The surface that this binder covered was a patchwork of loops and helical stretches, where tyrosines, phenylalanines and leucines lay among polar and charged side chains. It belonged to an IPExxxVDY family protein from Zunongwangia, or possibly to one domain of it. The structures and outcomes we will look at were all computed, so every statement about binding is a prediction.

Here is the target: MIRFPAINISNPNFNKEEDLTSFLLLDAFIYNDTESYFQEYLNEELFCDSHGKIFKITGKKQPKSIFRKLFFFLPNIYKVELIFEATNEYIILDDLRDFMIERIKTLGYGKFEVKWILELQKAKSYEELILGKQN

And here is the starting binder, a miniprotein of 63 residues: NGEEVYMTLNMPPEEGIAILSKELKRLIKELKSSGKSDSEKLHIEKKINKVLQMLDYNIKKIQ

Predicted complex (target, then binder):
């Protein structure tokens, strides 16, 4: 069972339109039921979970109506649950750290880059690496 | 921008919601502007999806 937060480790393409939050999953849900979106950004993508285990996205469940009380100012947004398959492979903590530091350097976050890298260097858990913060 | 969205993980949830709501408005305006290709629209939708995930996360922290 995948543990959140989880971070995408399969997308090697870095450009100025990509950012670290584009690779972060805080839970199993997304807010877009469009097939082209799923195929372009999610299907077959590999994620490292909060325990260092590697999962692959293999599908999505039927969309659910979002609870409108919290999102009354938006059009109807479909909440879609992702389906994950365990690869039974793991990534070493220091390897994930190195990967994430390299991703940040490639994306180029200006003055926030230095602070972010310092937090990654200090991180002692997968969760701290994935969130880019202590505790 | 994505840096500011990510930094909402490190601030009080009320402040994070304000930043994320502002970014969501900007992205919706950008998505509705004319002349965008299907590929450009998908990129903006990716960003909107992430902001919505972050909003939900912050709202849950208040509750």
């Amino acid at each position: 069972m995948i543990r959140f937060p989880a971070i995408n480790i399969s997308n090697p393409n870095f450009n100025k339109e990509e950012d670290l939050t584009s690779f972060l999953l805080l839970d199993a849900f997304i807010y877009n039921d469009t097939e082209s979106y799923f195929q372009e950004y999610l299907n077959e993508e590999l994620f490292c979970d909060s325990h260092g285990k590697i999962f692959k996205i293999t599908g999505k469940k039927q969309p659910k109506s979002i609870f409108r009380k919290l999102f009354f100012f938006l059009p109807n947004i479909y909440k879609v649950e992702l389906i994950f398959e365990a690869t039974n492979e793991y990534i070493i903590l220091d390897d994930l750290r190195d990967f994430m530091i390299e991703r940040i350097k490639t994306l180029g976050y200006g003055k926030f880059e230095v602070k972010w890298i310092l937090e990654l260097q200090k991180a002692k858990s997968y969760e701290e690496l994935i969130l880019g913060k202590q505790n | 921008n994505g840096e500011e969205v990510y930094m909402t993980l490190n601030m009080p949830p009320e402040e994070g919601i304000a930043i994320l709501s502002k970014e969501l408005k900007r992205l919706i305006k950008e998505l509705k502007s004319s002349g965008k290709s299907d590929s450009e629209k998908l990129h903006i939708e990716k960003k909107i999806n992430k902001v919505l995930q972050m909003l939900d996360y912050n709202i849950k922290k208040i509750q």

The binder had three helices. The first lay against the target's L20, T21, W116 and L131, the second touched its L74, and the third ran from its E17 and Y37, past Y31, to L70 and F71. A script made each candidate by mutating the best design so far, which I will call the template. Mutations always refer to the binder.

We began with I59R, and what it did to predicted binding was leave it about as it was. On the third helix, the isoleucine had rested against the target's L70 and F71, while the arginine found no lasting partner. That hydrophobic contact was apparently dispensable by itself, and the template stayed.

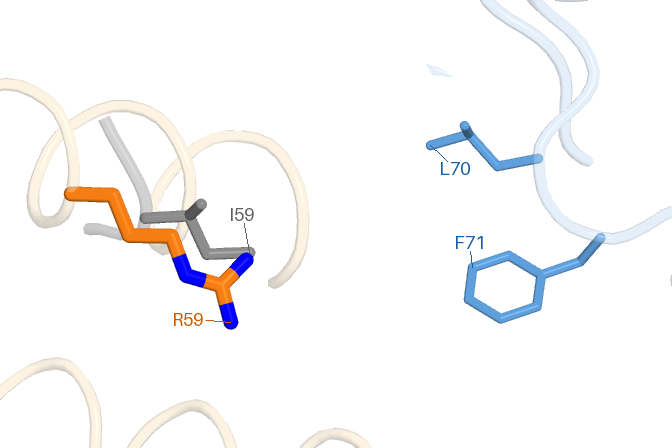
I59R is shown with the old side chain in gray, the new one in orange, and the target's L70 and F71 in blue. Only one of the repeated predictions is pictured each time, with dashes for its possible hydrogen bonds; the discussion ignores those that don't recur across predictions.

Put simply, the next mutation, H43R, left the modelled binder sticking much as before. The histidine, earlier in the same helix, had hydrogen-bonded to the target's E17. An arginine might have paired with that acid, but it only grazed the target's Y41. The mutation was not kept.

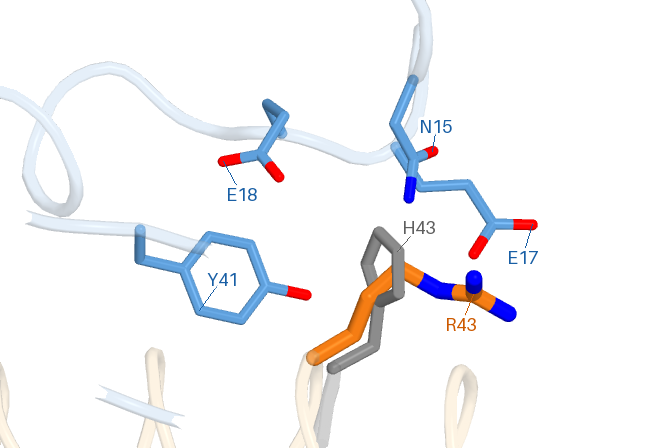
H43R is shown with the target's N15, E17, E18 and Y41.

L42T and Y57F came together, and probably made little difference to predicted binding. The leucine had leaned on the target's Y37 and Y41, contacts the shorter threonine did not keep. At position 57, phenylalanine met the target's L26 just as tyrosine had, suggesting that the ring could do this without a hydroxyl. The template was unchanged.

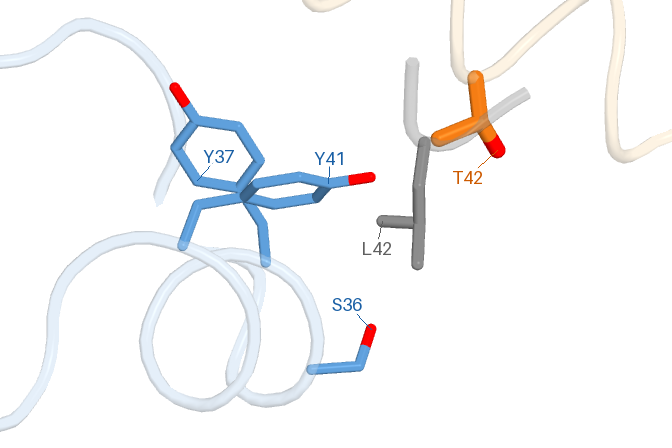
L42T is shown with the target's S36, Y37 and Y41.

With K46H, binding to the target rose, according to the model. The lysine, on the third helix, had formed a salt bridge with the target's E18 and lain along its Y37 and Y41. Histidine gave up the salt bridge but kept both tyrosines, added contact with the target's S22, and hydrogen-bonded to Y37. Nearby, the binder's E45 gained a hydrogen bond to the target's N32. A compact polar ring seemed to suit this spot better than a flexible charged chain, and this candidate became the template.

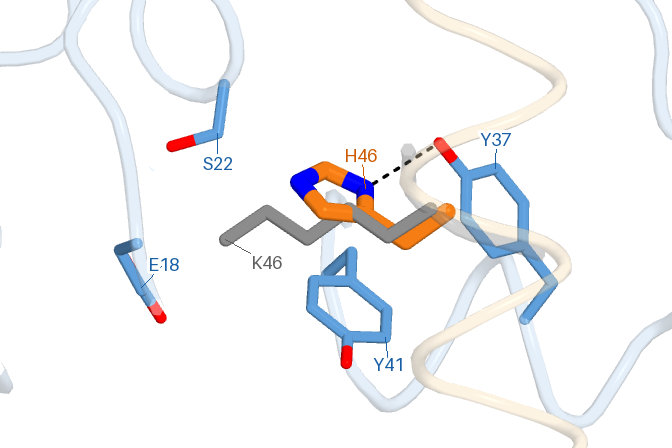
K46H is shown with the target's E18, S22, Y37 and Y41.

With K61S in place, the binder was expected to hold the target about the same. Neither lysine nor serine, near the end of the third helix, made a persistent contact, so there was little to gain or lose. The binder's M7 picked up the target's W116, to no evident benefit, and the template stood.

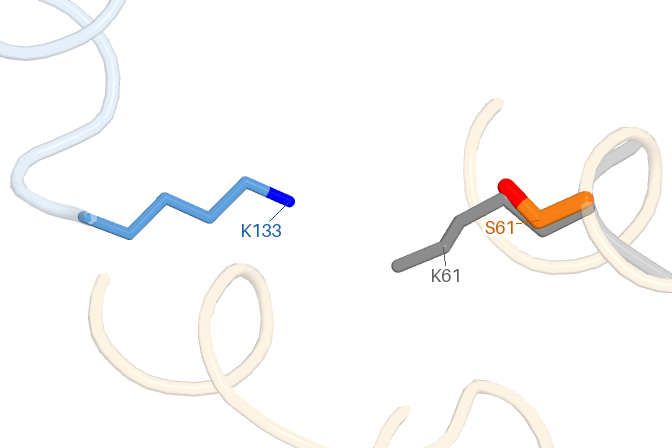
K61S is shown with the target's K133.

Then came H46F, and what it did to computed binding was weaken it. Phenylalanine kept the histidine's contacts with the target's S22, Y37 and Y41, and even reached its D19. But a ring of carbon atoms could not make the hydrogen bond to Y37. I would infer that aromatic packing alone was not enough here. Histidine stayed.

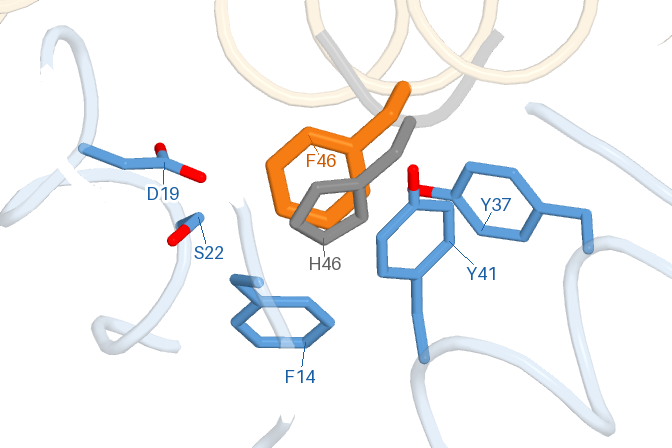
H46F is shown with the target's F14, D19, S22, Y37 and Y41.

In plain terms, N49D made the binder stick far more tightly in the prediction. The asparagine, one helical turn beyond H46, had hydrogen-bonded to the target's Y37 and to the backbone of its Y31. Aspartate kept both bonds and added contact with the target's I30. Further along, the binder's Q53 gained a hydrogen bond to the backbone of the target's L24, its D56 formed a salt bridge with the target's K79, and its L9 met the target's L26.

Why so much from so small a change? A carboxylate has nearly the shape of an amide but is a stronger hydrogen-bond acceptor. It may have anchored the helix more firmly and helped its neighbours settle. This candidate became the template, carrying H46 and D49.

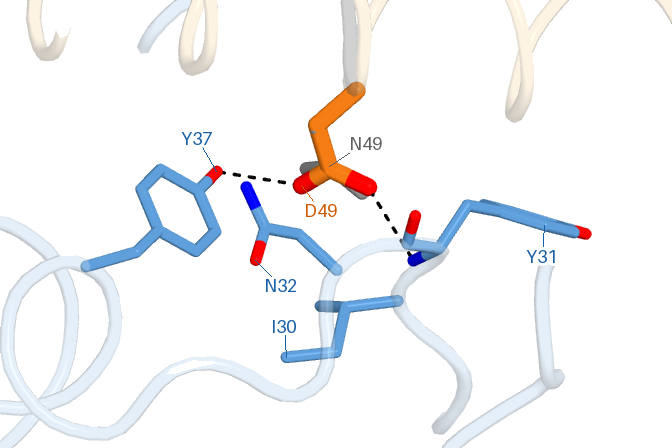
N49D is shown with the target's I30, Y31, N32 and Y37.

H46Q, the next candidate, probably impaired predicted binding, and by a large margin. Glutamine still touched the target's Y37 and Y41, but lost the contact with S22 and the hydrogen bond to Y37. The salt bridge from the binder's D56 to the target's K79 also went. Glutamine can form hydrogen bonds, so polarity alone did not seem sufficient. Of the four residues seen at position 46, only histidine combined a ring with a bond to Y37, and it remained in the template.

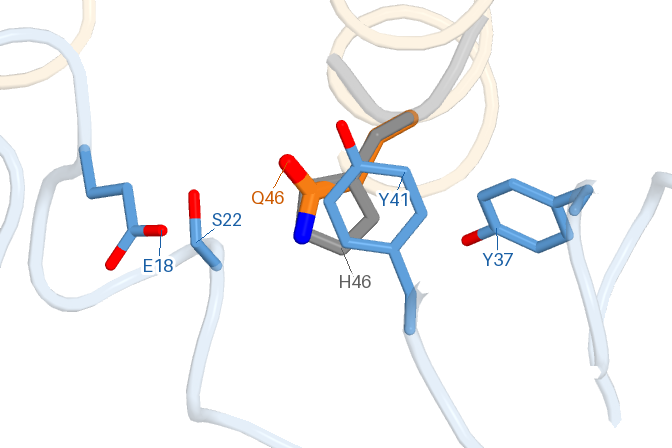
H46Q is shown with the target's E18, S22, Y37 and Y41.

When K25R and L52K were tried together, modelled binding dropped. On the second helix, K25 had lain against the target's F73; the arginine did not, and the binder's L24 and I28 lost that ring too. On the third, L52 had touched the target's Y31 and I77, whereas lysine kept only Y31. Placing a charge among hydrophobic groups could have been costly, as could letting go of F73. We cannot divide the loss between the two mutations, and neither was kept.

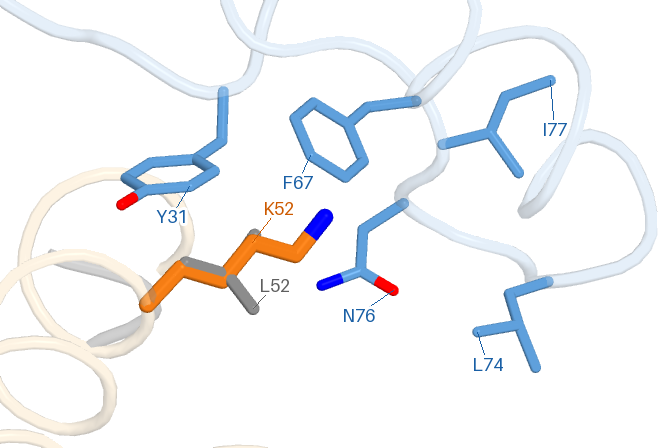
L52K is shown with the target's Y31, F67, L74, N76 and I77.

With D49I in place, the binder was predicted to bind far worse. Isoleucine could make neither of the aspartate's hydrogen bonds, to the target's Y37 and the backbone of its Y31, and instead sat against Y31, N32 and I77. The whole binder shifted, and its L24 and K25 came away from the target's F73. This fitted the idea of a polar anchor, which asparagine could supply, aspartate could supply better, and a hydrocarbon could not. D49 stayed.

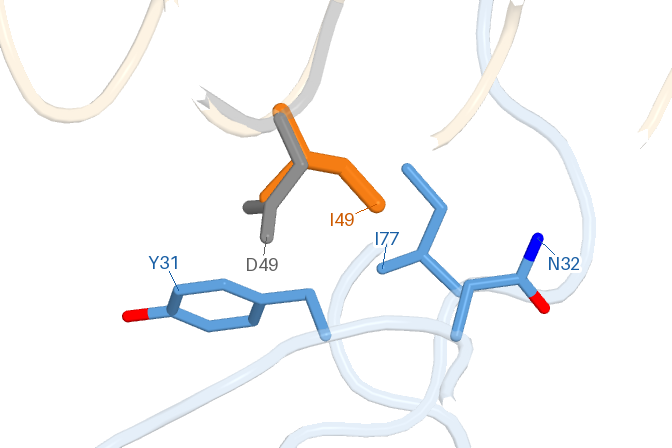
D49I is shown with the target's Y31, N32 and I77, with the old binder laid onto the new pose.

What D56A did to predicted binding was leave it roughly unchanged. The aspartate, on the third helix, had a hydrogen bond to the target's Y31 and a salt bridge to its K79, but also sat near the like charge of its D27. Alanine simply touched Y31. Perhaps losing the attractions and relieving the repulsion cancelled out. The template kept its aspartate.

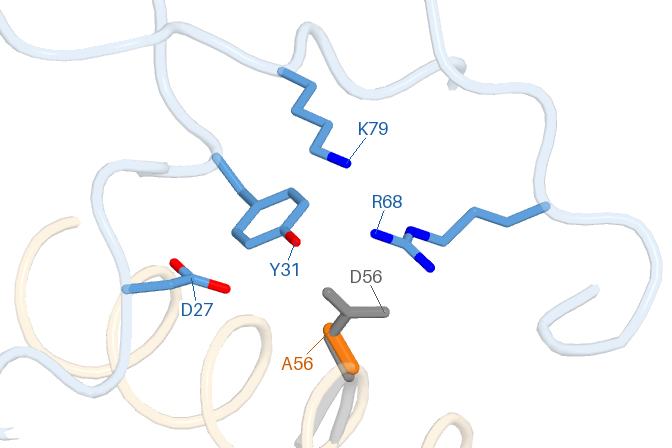
D56A is shown with the target's D27, Y31, R68 and K79.

Simply put, E45K made the modelled binder stick much less tightly. The glutamate, next to H46, had hydrogen-bonded to the target's N32, which the lysine only brushed. The binder's L24 and K25 also lost the target's F73, and its H43 lost the target's E18. Either the missing bond or the reversed charge could have unsettled the interface, and the mutation was discarded.

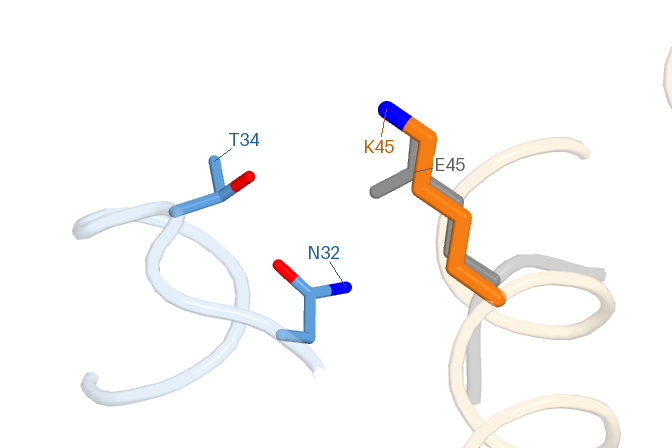
E45K is shown with the target's N32 and T34.

The pair L55A and I59V probably impaired binding, going by the prediction. In this template, the binder's L55 had rested on the target's F71 and its I59 on the target's L70. Both smaller replacements fell out of steady contact. Since I59R had been tolerated, one might suspect position 55, but that was a different template and L55A was never tried alone. Both larger residues stayed.

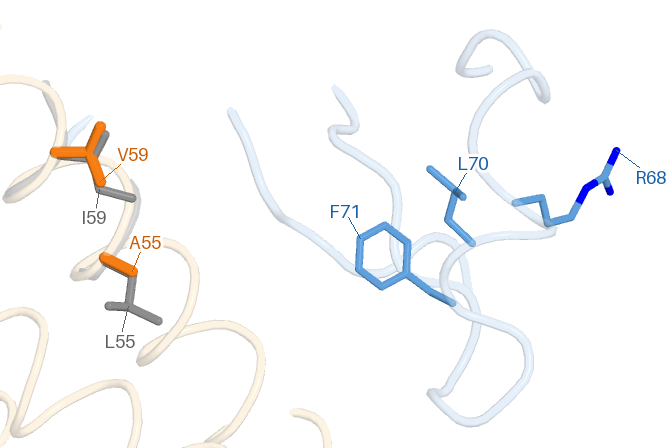
I59V and L55A are shown with the target's R68, L70 and F71.

With D56E and Y57F together, binding held about steady in the model. The longer glutamate left the aspartate's neighbours, the target's Y31, K79 and D27, and formed a salt bridge with its R68. Phenylalanine again kept the tyrosine's contact with the target's L26. Taken with the alanine result, this suggested that position 56 was not tied to any one partner. The template did not change.

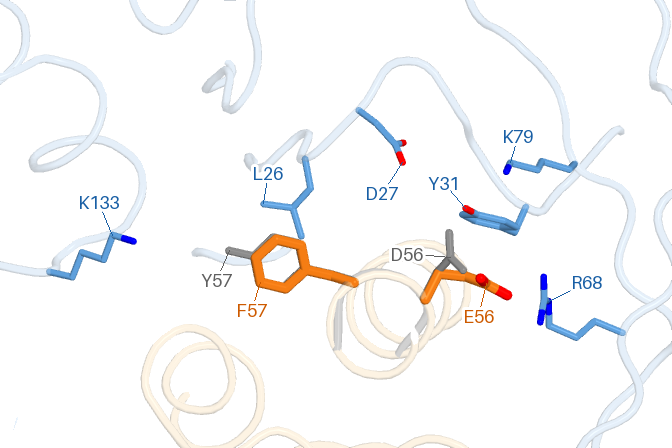
D56E and Y57F are shown with the target's L26, D27, Y31, R68, K79 and K133.

With E45L in place, the binder was expected to bind far worse. Leucine lost the hydrogen bond to the target's N32 and only skimmed N32 and Y37. Among other changes, the binder's K25 again left the target's F73. Since both a neutral and a positive replacement had been costly, the likelier explanation was the loss of the glutamate and its bond, rather than repulsion of a lysine. E45 stayed.

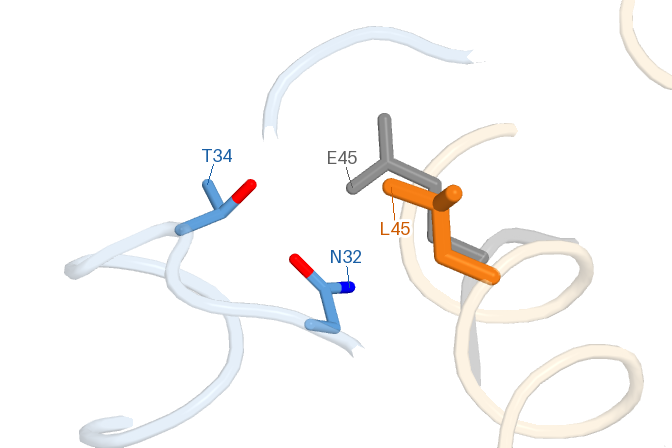
E45L is shown with the target's N32 and T34.

Next were E4K and G16A, and what they did to predicted binding was strengthen it. In the loop before the first helix, E4 had made no lasting contact, whereas lysine lay against the target's Y109. The binder's Y6 gained hydrogen bonds to the target's D19 and the backbone of its G132, and its M7 met the target's F112 as its E3 let go of it. Position 16, in the second helix, had no steady target contact either way, though alanine generally favors a helix more than glycine does. This candidate alone could not separate the two effects, and both mutations entered the template.

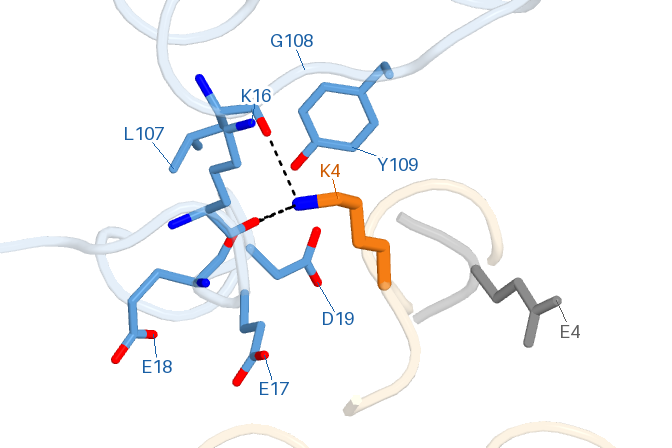
E4K is shown with the target's K16, E17, E18, D19, L107, G108 and Y109, with the old binder laid onto the new pose.

Put simply, the reversal K4E, with A16 retained, made the binder stick less tightly in the prediction. The contact with the target's Y109 disappeared, along with both of the hydrogen bonds the binder's Y6 had just gained. That isolated a contribution from the lysine, although it did not settle whether A16 helped too. Lysine may have suited both the tyrosine ring and the target's nearby acidic stretch, E17 to D19, better than glutamate did. K4 stayed.

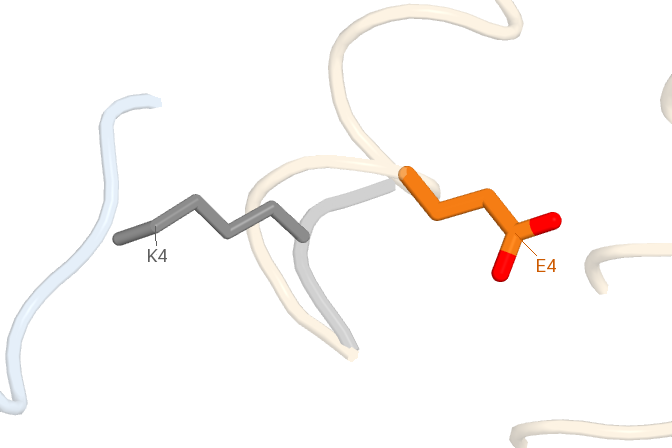
K4E is shown with the old binder laid onto the new pose and no target residue close enough to be drawn.

The best design overall therefore carried E4K, G16A, K46H and N49D. It was predicted to bind far better than the start, with a confidently modelled interface.

Here is its sequence: NGEKVYMTLNMPPEEAIAILSKELKRLIKELKSSGKSDSEKLHIEHKIDKVLQMLDYNIKKIQ

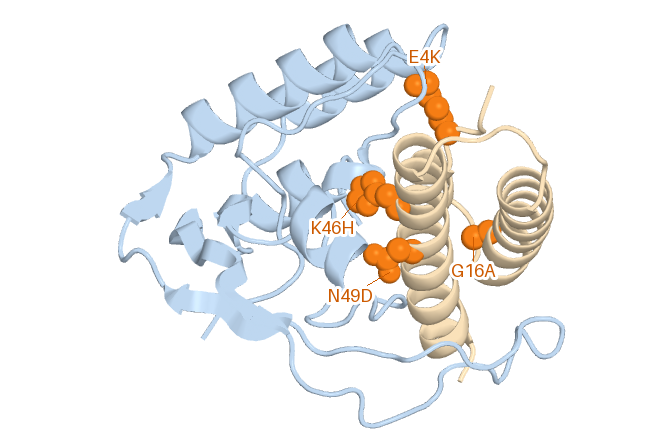
The final complex is shown with the target in pale blue, the binder in pale orange, and the side chains that differ from the start as orange spheres.

So what did this target want from a binder? Above all, the predictions favored three polar residues on the third helix: glutamate at 45 to bond with the target's N32, histidine at 46 to lie against its Y37 and Y41 and bond to Y37, and aspartate at 49 to bond with Y37 and the backbone of Y31. At the binder's other anchor, they favored lysine over glutamate at 4, beside the target's Y109. The neighbouring Y6 also made extensive contacts, but was never varied.

On the less direct evidence of paired mutations, the predictions favored keeping substantial hydrophobic side chains at 52 and 55, facing the target's Y31, F71 and I77, and keeping the second helix against its F73. Positions 42, 43, 56, 57, 59 and 61 tolerated at least some change. The things to avoid were replacing the polar trio with hydrophobic residues, putting lysine at 45, trading the histidine at 46 for a flexible chain, and shrinking 55 and 59 together.